# Mutating a nanobody against a Streptomyces HEPN domain-containing protein

The nanobody covers a mostly helical surface of its target, a HEPN domain-containing protein from Streptomyces. Leucine, valine, alanine and methionine make much of this surface nonpolar, while several arginines add positive charge. All structures and binding outcomes described here come from computation, and none from measurement.

The target sequence, possibly one domain of the protein: MTRWNQGRATVDALIDSGGLERAPASQQAAEAELVRARTHVGSARQLAATDPEGAYTLAYDAARRALAAVLQNQGLRATSRGGHTVIYEAVRAQLDPPLGSMLRPFNRMRARRNEVE

The starting nanobody: QVQLQESGGGLVQAGGSLRLSCAASGSIGSILAMGWYRQAPGKEREFVAGILLHILTDYADSVKGRFTISRDNDTVYLQMNSLKPEDTAVYYCAALRLLPPSEGESHAYWGQGTQVTVSS

Computed backbone of the complex, before any changes:
């Protein structure tokens, strides 16, 4: 089972609040999700000029799957209560400082998606 | 066990351009994101640009419109146009891996840095 050093207090708090839960860790499943995410990115690139809203949907889903895969490798997953916000917060806490900024595109897309809905 | 090697730094006059490259090697199959940070003397390392999943880009406000990040396979590039003396810094490549190879290992990897100096 993969252990994390940075962000453990945040991850533990998310588990305690019911936003995140423990699940069987699987490096193989996490890697498969990353492959699927990259496939969706390729599709999004193909659509960008002709169907920008479809491309947005695929890119957002790809990013969500990739971040969820980080957690899956750690034996964690977001609950329905936690949703996409918890996925972002749990991964960001493990990287920031200083690398949380590399995840800003996902959070920006998440916020835009929630605003429209 | 990811190694990042930057290249393309140097001395350039204000208004000029440089293109930085960063090649990743080693256990690279799970690289989720790559990007650039910079550190000027006496300042904290700051985010410059990042690319998530080869397509989702973002930029610091101070470089937006002047810098362009791109990625081809496991090499990331930073095209820097309209350079200003304020852009003088050591530029560091960073990579985020999905799956660290061992317990306790960071998801994040850094290059050694490349100096960019912009003269007036």
């Amino acid at each position: 089972m993969t252990r994390w050093n940075q962000g453990r207090a945040t991850v533990d708090a998310l588990i305690d609040s019911g936003g995140l839960e423990r699940a069987p860790a699987s490096q193989q499943a996490a890697e498969a999700e990353l492959v699927r995410a990259r496939t969706h990115v390729g599709s999004a690139r193909q659509l960008a000029a002709t169907d920008p809203e479809g491309a947005y949907t695929l890119a957002y889903d790809a990013a969500r799957r990739a971040l969820a895969a980080v957690l899956q490798n750690q034996g964690l997953r977001a609950t329905s209560r936690g949703g996409h916000t918890v996925i972002y917060e749990a991964v960001r806490a493990q990287l920031d400082p200083p690398l949380g900024s590399m995840l800003r595109p996902f959070n920006r897309m998440r916020a835009r998606r929630n605003e429209v809905e | 066990q990811v190694q990042l090697q930057e290249s393309g730094g140097g001395l350039v006059q204000a208004g000029g351009s440089l293109r930085l490259s960063c090649a990743a090697s080693g256990s690279i199959g799970s690289i989720l994101a790559m990007g650039w940070y910079r550190q000027a003397p006496g300042k904290e390392r700051e985010f410059v640009a990042g690319i998530l999943l080869h397509i989702l880009t973002d930029y610091a406000d101070s470089v937006k419109g002047r810098f362009t990040i791109s990625r081809d396979n496991d090499t990331v590039y930073l095209q820097m146009n309209s350079l200003k003396p304020e852009d003088t810094a050591v530029y560091y490549c960073a990579a985020l891996r999905l799956l660290p190879p061992s317990e306790g290992e960071s998801h994040a990897y850094w290059g050694q840095g490349t100096q960019v100096t912009v003269s007036s």

Residues are numbered sequentially along each chain, with no antibody numbering scheme. Each mutant is made from, and compared with, the running best, which is initially the starting nanobody.

## CDR1, CDR3 and the surface around target Leu34 and Leu95

The predicted binding outcome for H107N, with the running best as the point of comparison, is a wash. In CDR3, binder His107 hydrogen-bonds to target Gln74 and rests against target Leu95, whereas the smaller asparagine makes no lasting contact. The histidine's interactions therefore seem to contribute little on balance. The starting design remains the running best.

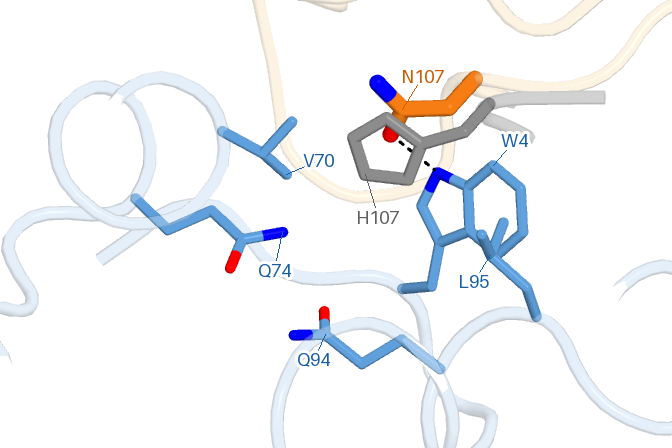
H107N is shown with the old side chain in gray, the new one in orange, and target residues including Val70, Gln74 and Leu95 in blue. The close-ups each come from a single predicted structure, whose polar contacts are dashed; only those that persist from model to model count as bonds in the text.

In silico, L32I/H107N should raise affinity for the target. In CDR1, binder Leu32 contacts target Ala66, and the isoleucine that replaces it meets target Leu34 instead. Binder Asn107 only grazes target Gln74 and Leu95. Elsewhere, binder Phe47 loses target Met102 and binder Arg71 approaches the like-charged target Arg38, neither an obvious benefit. Because H107N alone is neutral, the gain probably owes to L32I, whose branch near the backbone may fit this nonpolar patch better. Both mutations are carried forward.

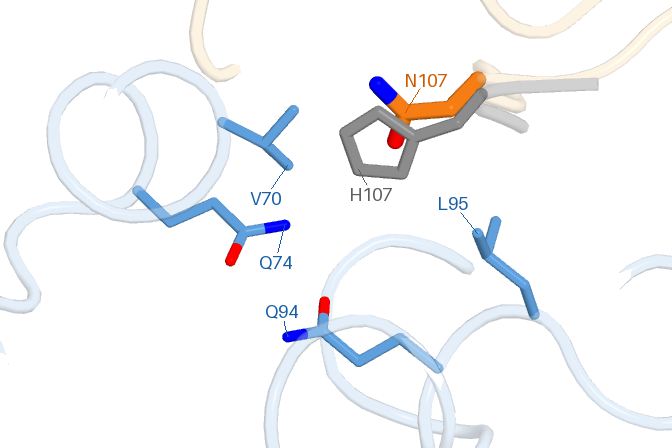
The H107N mutation of L32I/H107N is shown with target Val70, Gln74, Gln94 and Leu95.

For the binder carrying L98T/A108I, the modelled association with the target is on par with the running best. Both positions lie in CDR3. Binder Leu98 contacts target Ala30, Glu31, Leu34, Ala69 and Val70; threonine keeps the last three and adds a hydrogen bond from its backbone to target Asn73. Binder Ile108 lies against target Leu95 and Leu99, where alanine only brushes the latter. Binder Ile32 also shifts from target Leu34 to Ala66, and the close approach between the arginines disappears. These changes may offset one another, and neither mutation is kept.

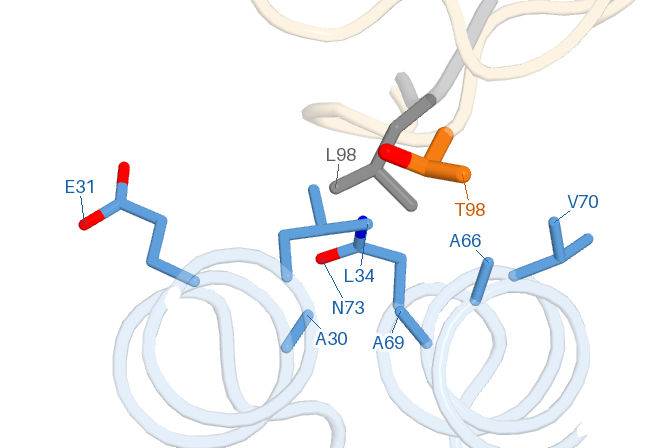
L98T is shown with target residues including Leu34, Ala69, Val70 and Asn73.

Engineered into the running best, the G104P mutation is predicted to loosen binding. Binder Gly104, in CDR3, makes only glancing contact with target Thr2, and proline has no persistent partner. So small a change in contacts hardly explains the loss. Proline may exclude a loop conformation that the flexible glycine allows. Glycine stays.

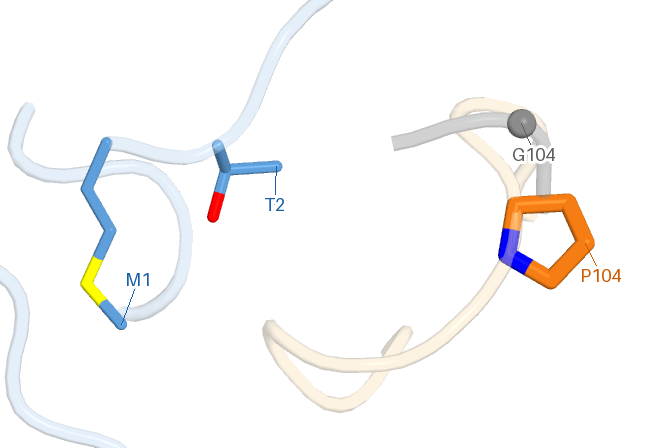
G104P is shown with target Met1 and Thr2.

Set against the running best, the computed outcome for L98F is a loss. The phenylalanine in CDR3 retains leucine's contacts with target Ala30, Glu31, Leu34 and Val70, but exchanges Ala69 for Asn73. A hydrogen bond also forms between the backbone of binder Gly29 and target Arg38. A plausible reading is that the rigid ring is too bulky to settle into this patch, despite touching much of it. The mutation is dropped.

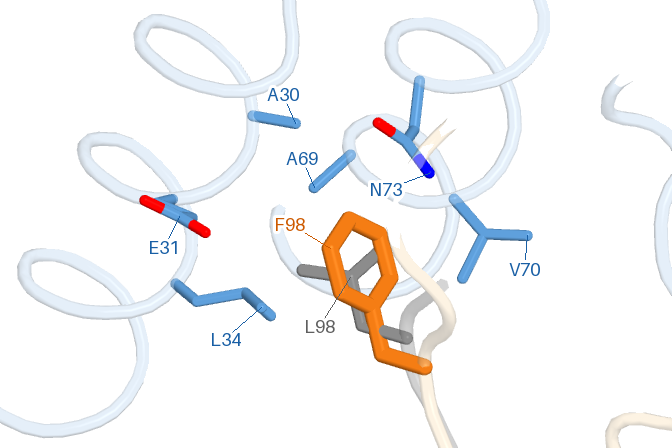
L98F is shown among target Ala30, Glu31, Leu34, Ala69, Val70 and Asn73.

According to the calculation, G35F/S106Q should lower affinity for the target. Binder Gly35, in CDR1, skims target Met102, whereas phenylalanine leans on target Pro98 and Leu99. In CDR3, binder Ser106 has a faint contact with target Thr2, and glutamine instead forms a backbone-to-backbone hydrogen bond with target Trp4. The nanobody as a whole docks differently, so these contacts are not simple additions to the old interface. A ring in place of glycine could force such a move, but neither mutation is tested alone. Both are discarded.

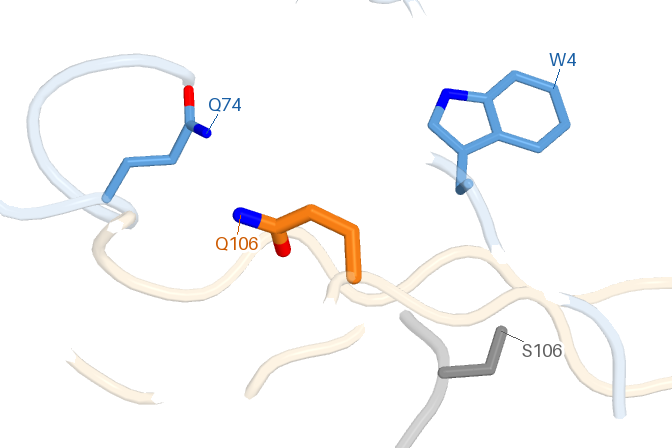
S106Q is shown with target Trp4 and Gln74, with the old binder superimposed on the new pose.

## The three loops and the surface from target Met102 to Leu34

With A95Y, the predicted association with the target matches that of the running best. Binder Ala95, at the base of CDR3, has no stable contact with the target, and tyrosine only just reaches target Met102. Binder Ile32 picks up target Ala66, and the backbone of binder Gly104 hydrogen-bonds to target Asn5. The position appears to have room for a large side chain without rewarding it, and alanine is retained.

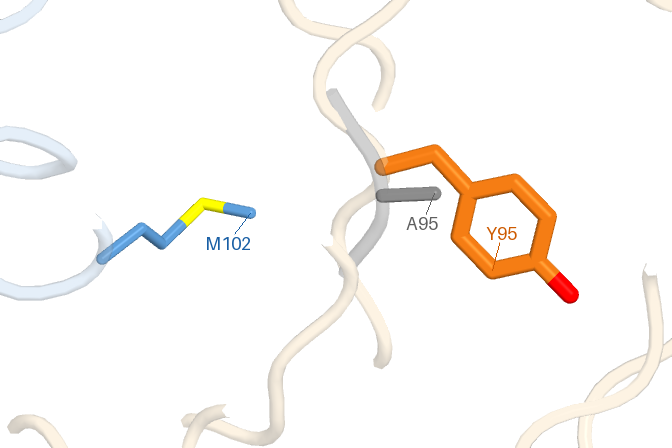
A95Y is shown with target Met102.

Introduced at the same position, A95P is expected to loosen binding sharply. The mutant cannot be placed on the target with confidence, so its contacts cannot be interpreted. Since both alanine and the much larger tyrosine are tolerated, the likely problem is the backbone. Proline lacks an amide hydrogen and restricts rotation, which may disrupt the strand leading into CDR3. The running best is unchanged.

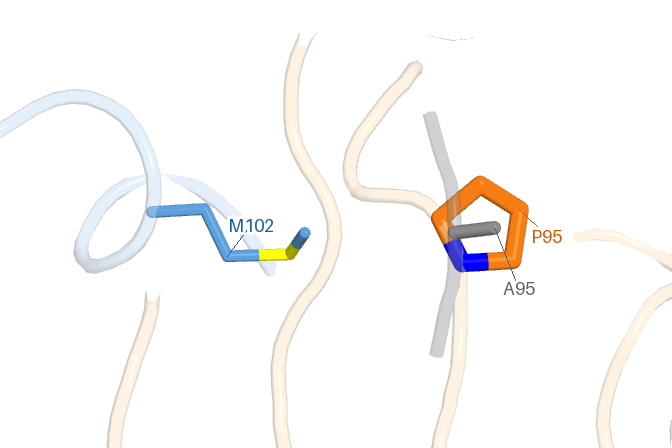
A95P is shown with target Met102, with the mutant superimposed on the earlier design's pose.

The modelled binding outcome for S30V/I32V is a large loss relative to the running best. Both CDR1 positions contact target Leu34 before and after mutation, while binder Leu98 trades target Ala69 for Asn73. These modest differences do not account for the size of the effect. Shortening Ile32 or removing the hydroxyl of Ser30 could alter how the binder's loop sits, but the two cannot be separated here. Neither mutation is kept.

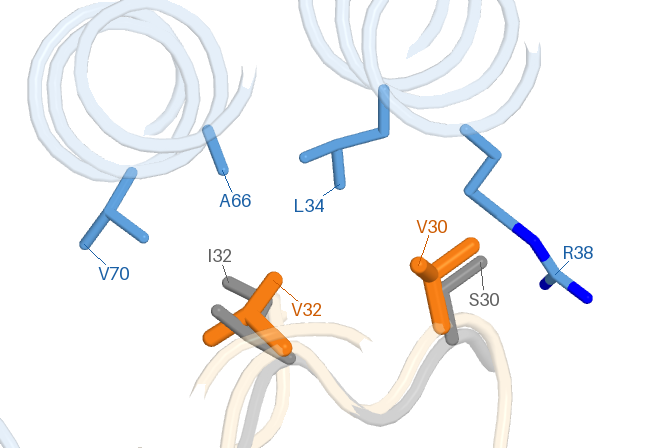
S30V/I32V is shown with target Leu34, Arg38, Ala66 and Val70.

In silico, L52R should lower affinity greatly. Binder Leu52, in CDR2, lightly touches target Ala63, Met102 and Phe106, all nonpolar. Arginine hydrogen-bonds to the backbone of target Ser101 and Met102 and lies along Met102 and Pro105. Its CDR2 neighbors, however, give up interactions: His54 loses its backbone hydrogen bond to target Arg45, Leu56 its contact with target Pro105, and Asp58 its packing against target Arg104. The long, charged side chain seems to make its own contacts at the expense of the surrounding loop. Leucine stays.

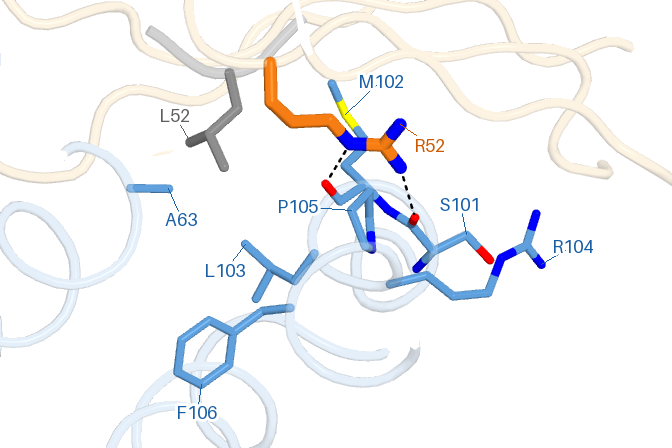
L52R is shown with target residues including Ala63, Ser101, Met102, Pro105 and Phe106.

For the binder carrying I55V/L96H, the computed association is disfavored relative to the running best. Binder position 55, in CDR2, still contacts target Val41, and position 96, in CDR3, still contacts target Leu95, so the partners alone offer no explanation. Valine supplies less nonpolar surface than isoleucine, and histidine sets a polar ring against a leucine. Either could be responsible, and both are dropped.

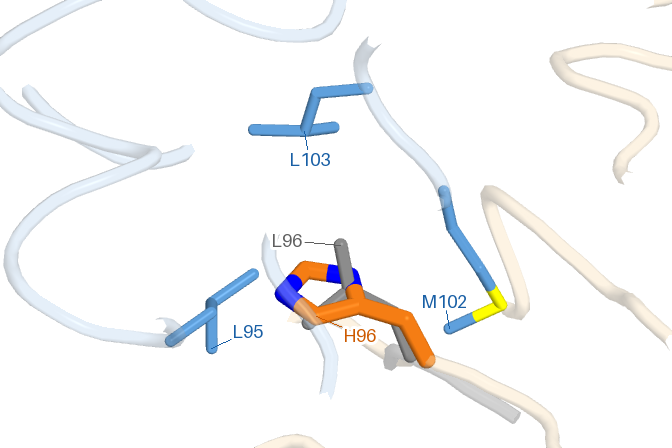
L96H is shown with target Leu95, Met102 and Leu103.

## CDR3 and the target's N-terminal region

Built into the running best, the L99I mutation is predicted to tighten binding. Binder Leu99, in CDR3, makes only marginal contact with target Asn73, whereas isoleucine sits against both Gln27 and Asn73 of the target. The two side chains are equal in size and similarly nonpolar, which points to shape as the cause. Branching nearer the backbone may present the side chain more snugly to these helical residues. L99I is carried forward.

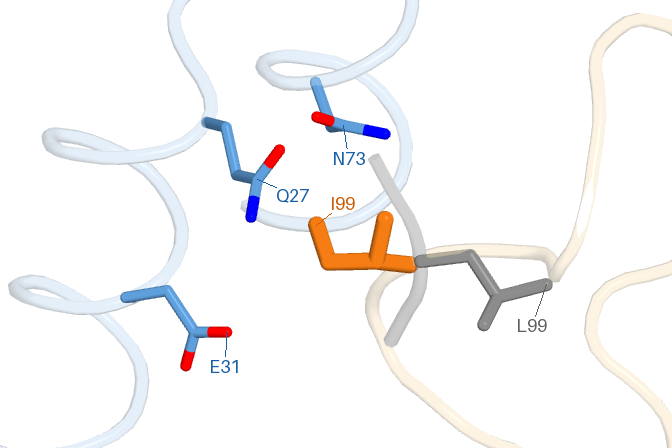
L99I is shown with target Gln27, Glu31 and Asn73.

Compared with this new running best, the predicted outcome for L98A is a gain. Alanine keeps only target Leu34 from the broad patch that binder Leu98 covers, but other residues engage more fully. Binder Ile99 adds target Ala30, and binder Ile55 adds target Arg45 and Ala59. The hydrogen bond from binder Ser30 to target Glu31 is lost, as is the contact of binder Ala108 with target Leu99. Removing bulk may let the neighboring residue and CDR2 seat more closely, consistent with the loss for phenylalanine and the neutral result for the threonine-containing pair. L98A joins the running best.

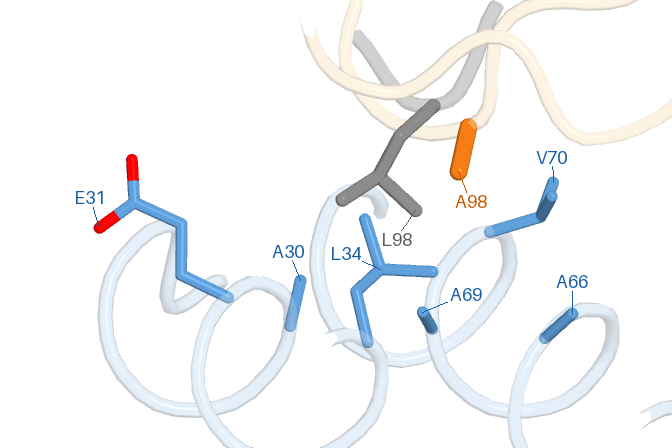
L98A is shown among target Ala30, Glu31, Leu34, Ala66, Ala69 and Val70.

By computation, E103P should not appreciably alter affinity. Binder Glu103, in CDR3, forms a salt bridge with target Arg3 in the starting design, but in the running best it merely brushes target Met1 and Arg3. Proline makes no consistent contact. The charge thus appears dispensable at this stage, and the loop seems to accept a constrained backbone here. Glutamate is retained.

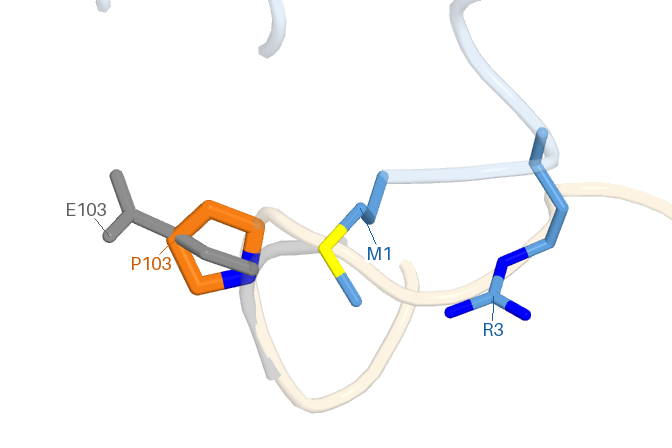
E103P is shown with target Met1 and Arg3.

For the binder carrying A98Y, the modelled association is strongly disfavored relative to the running best. Where alanine touches only target Leu34, tyrosine also reaches target Ala30, Val70 and Asn73 and hydrogen-bonds to Glu31. Meanwhile, binder Ile99 loses target Gln27 and Ala30, and binder Ile55 loses target Ala59. This undoes some of the contacts gained with L99I and L98A, suggesting that a large ring at binder position 98 holds other residues away from the target. Alanine stays.

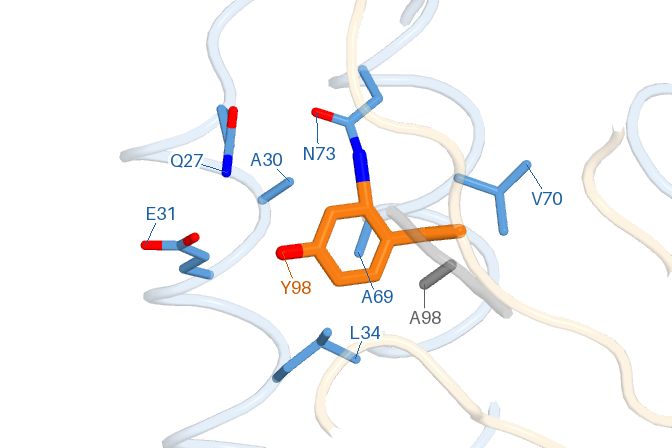
A98Y is shown with target residues including Gln27, Ala30, Glu31, Leu34 and Asn73.

## CDR1 and target Met102 and Leu103

Engineered into the running best, S30K/A33L is expected to loosen binding. In CDR1, the change from Ser30 to lysine swaps a slight contact with target Leu34 for an equally slight one with target Glu31. Binder Leu33 presses against target Met102 and Leu103, where alanine scarcely reaches Met102. Binder Leu52 and Asp58 gain packing against target Phe106 and Arg108, respectively, but binder Tyr37 and Leu56 lose theirs against target Pro98 and Pro105. Binder Lys64 also comes near the like-charged target Arg108. Shifted packing and repulsion may both contribute, though neither mutation can be singled out. The pair is not kept.

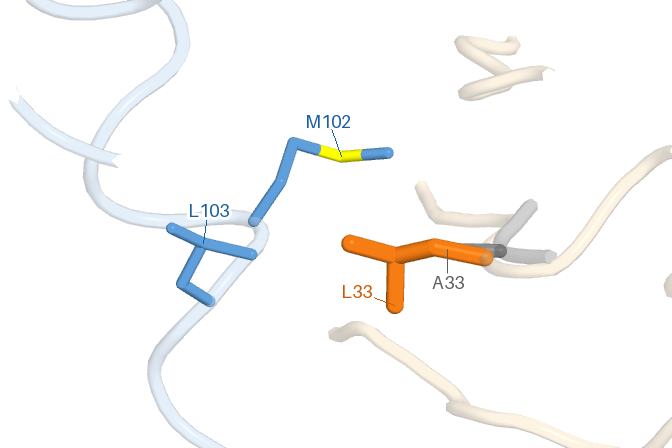
A33L is shown with target Met102 and Leu103.

## The interface as a whole

The best design overall carries L32I/L98A/L99I/H107N. It is predicted to bind far better than the starting nanobody, and its interface is modelled with confidence.

The final sequence: QVQLQESGGGLVQAGGSLRLSCAASGSIGSIIAMGWYRQAPGKEREFVAGILLHILTDYADSVKGRFTISRDNDTVYLQMNSLKPEDTAVYYCAALRAIPPSEGESNAYWGQGTQVTVSS

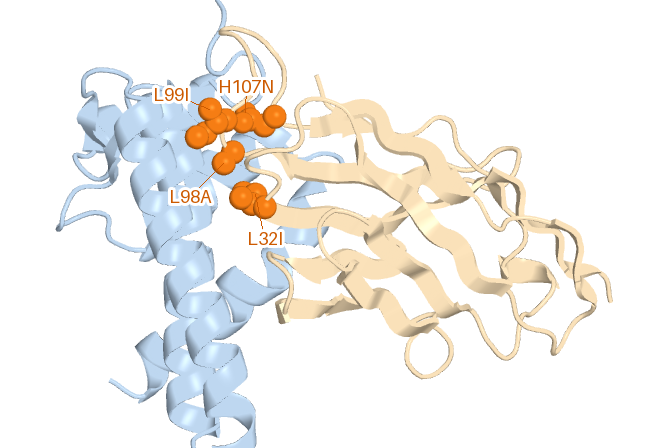
The final complex is shown with the target in pale blue, the binder in pale orange, and the side chains changed by L32I/L98A/L99I/H107N as orange spheres.

The predictions favor a binder that covers this target's helices with nonpolar side chains of well-matched size. In CDR2, Leu53 and Ile55 cover the patch around target Val41, and Leu56 meets target Pro105 and Met109. The aromatic framework residues Tyr37 and Trp110 cover target Pro98 and Leu99, while binder Phe47 contacts target Ser101 and Arg104. Binder Asp58 supplies the negative charge for salt bridges with target Arg104 and Arg108. Apart from Ile55, these positions are never mutated, so their importance is inferred from contacts alone.

Among the varied binder positions, the predictions favor isoleucine at 32, which contacts target Ala66 in the final model, and a small alanine at 98 beside an isoleucine at 99, which spans target Gln27, Ala30, Glu31, Leu34 and Asn73. They also support keeping Leu52 and Gly104 and, on the evidence of a paired mutation, Ile55 and Leu96. Binder positions 103 and 107 appear tolerant. The changes to avoid are aromatic rings at 98, arginine at 52, and proline at 95 or 104; added bulk at 33 or 35 and valine at 30 or 32 are suspect, though tested only in pairs. Across this surface, the predictions tend to favor a side chain that lets its neighbors reach the target over one that makes more contacts itself.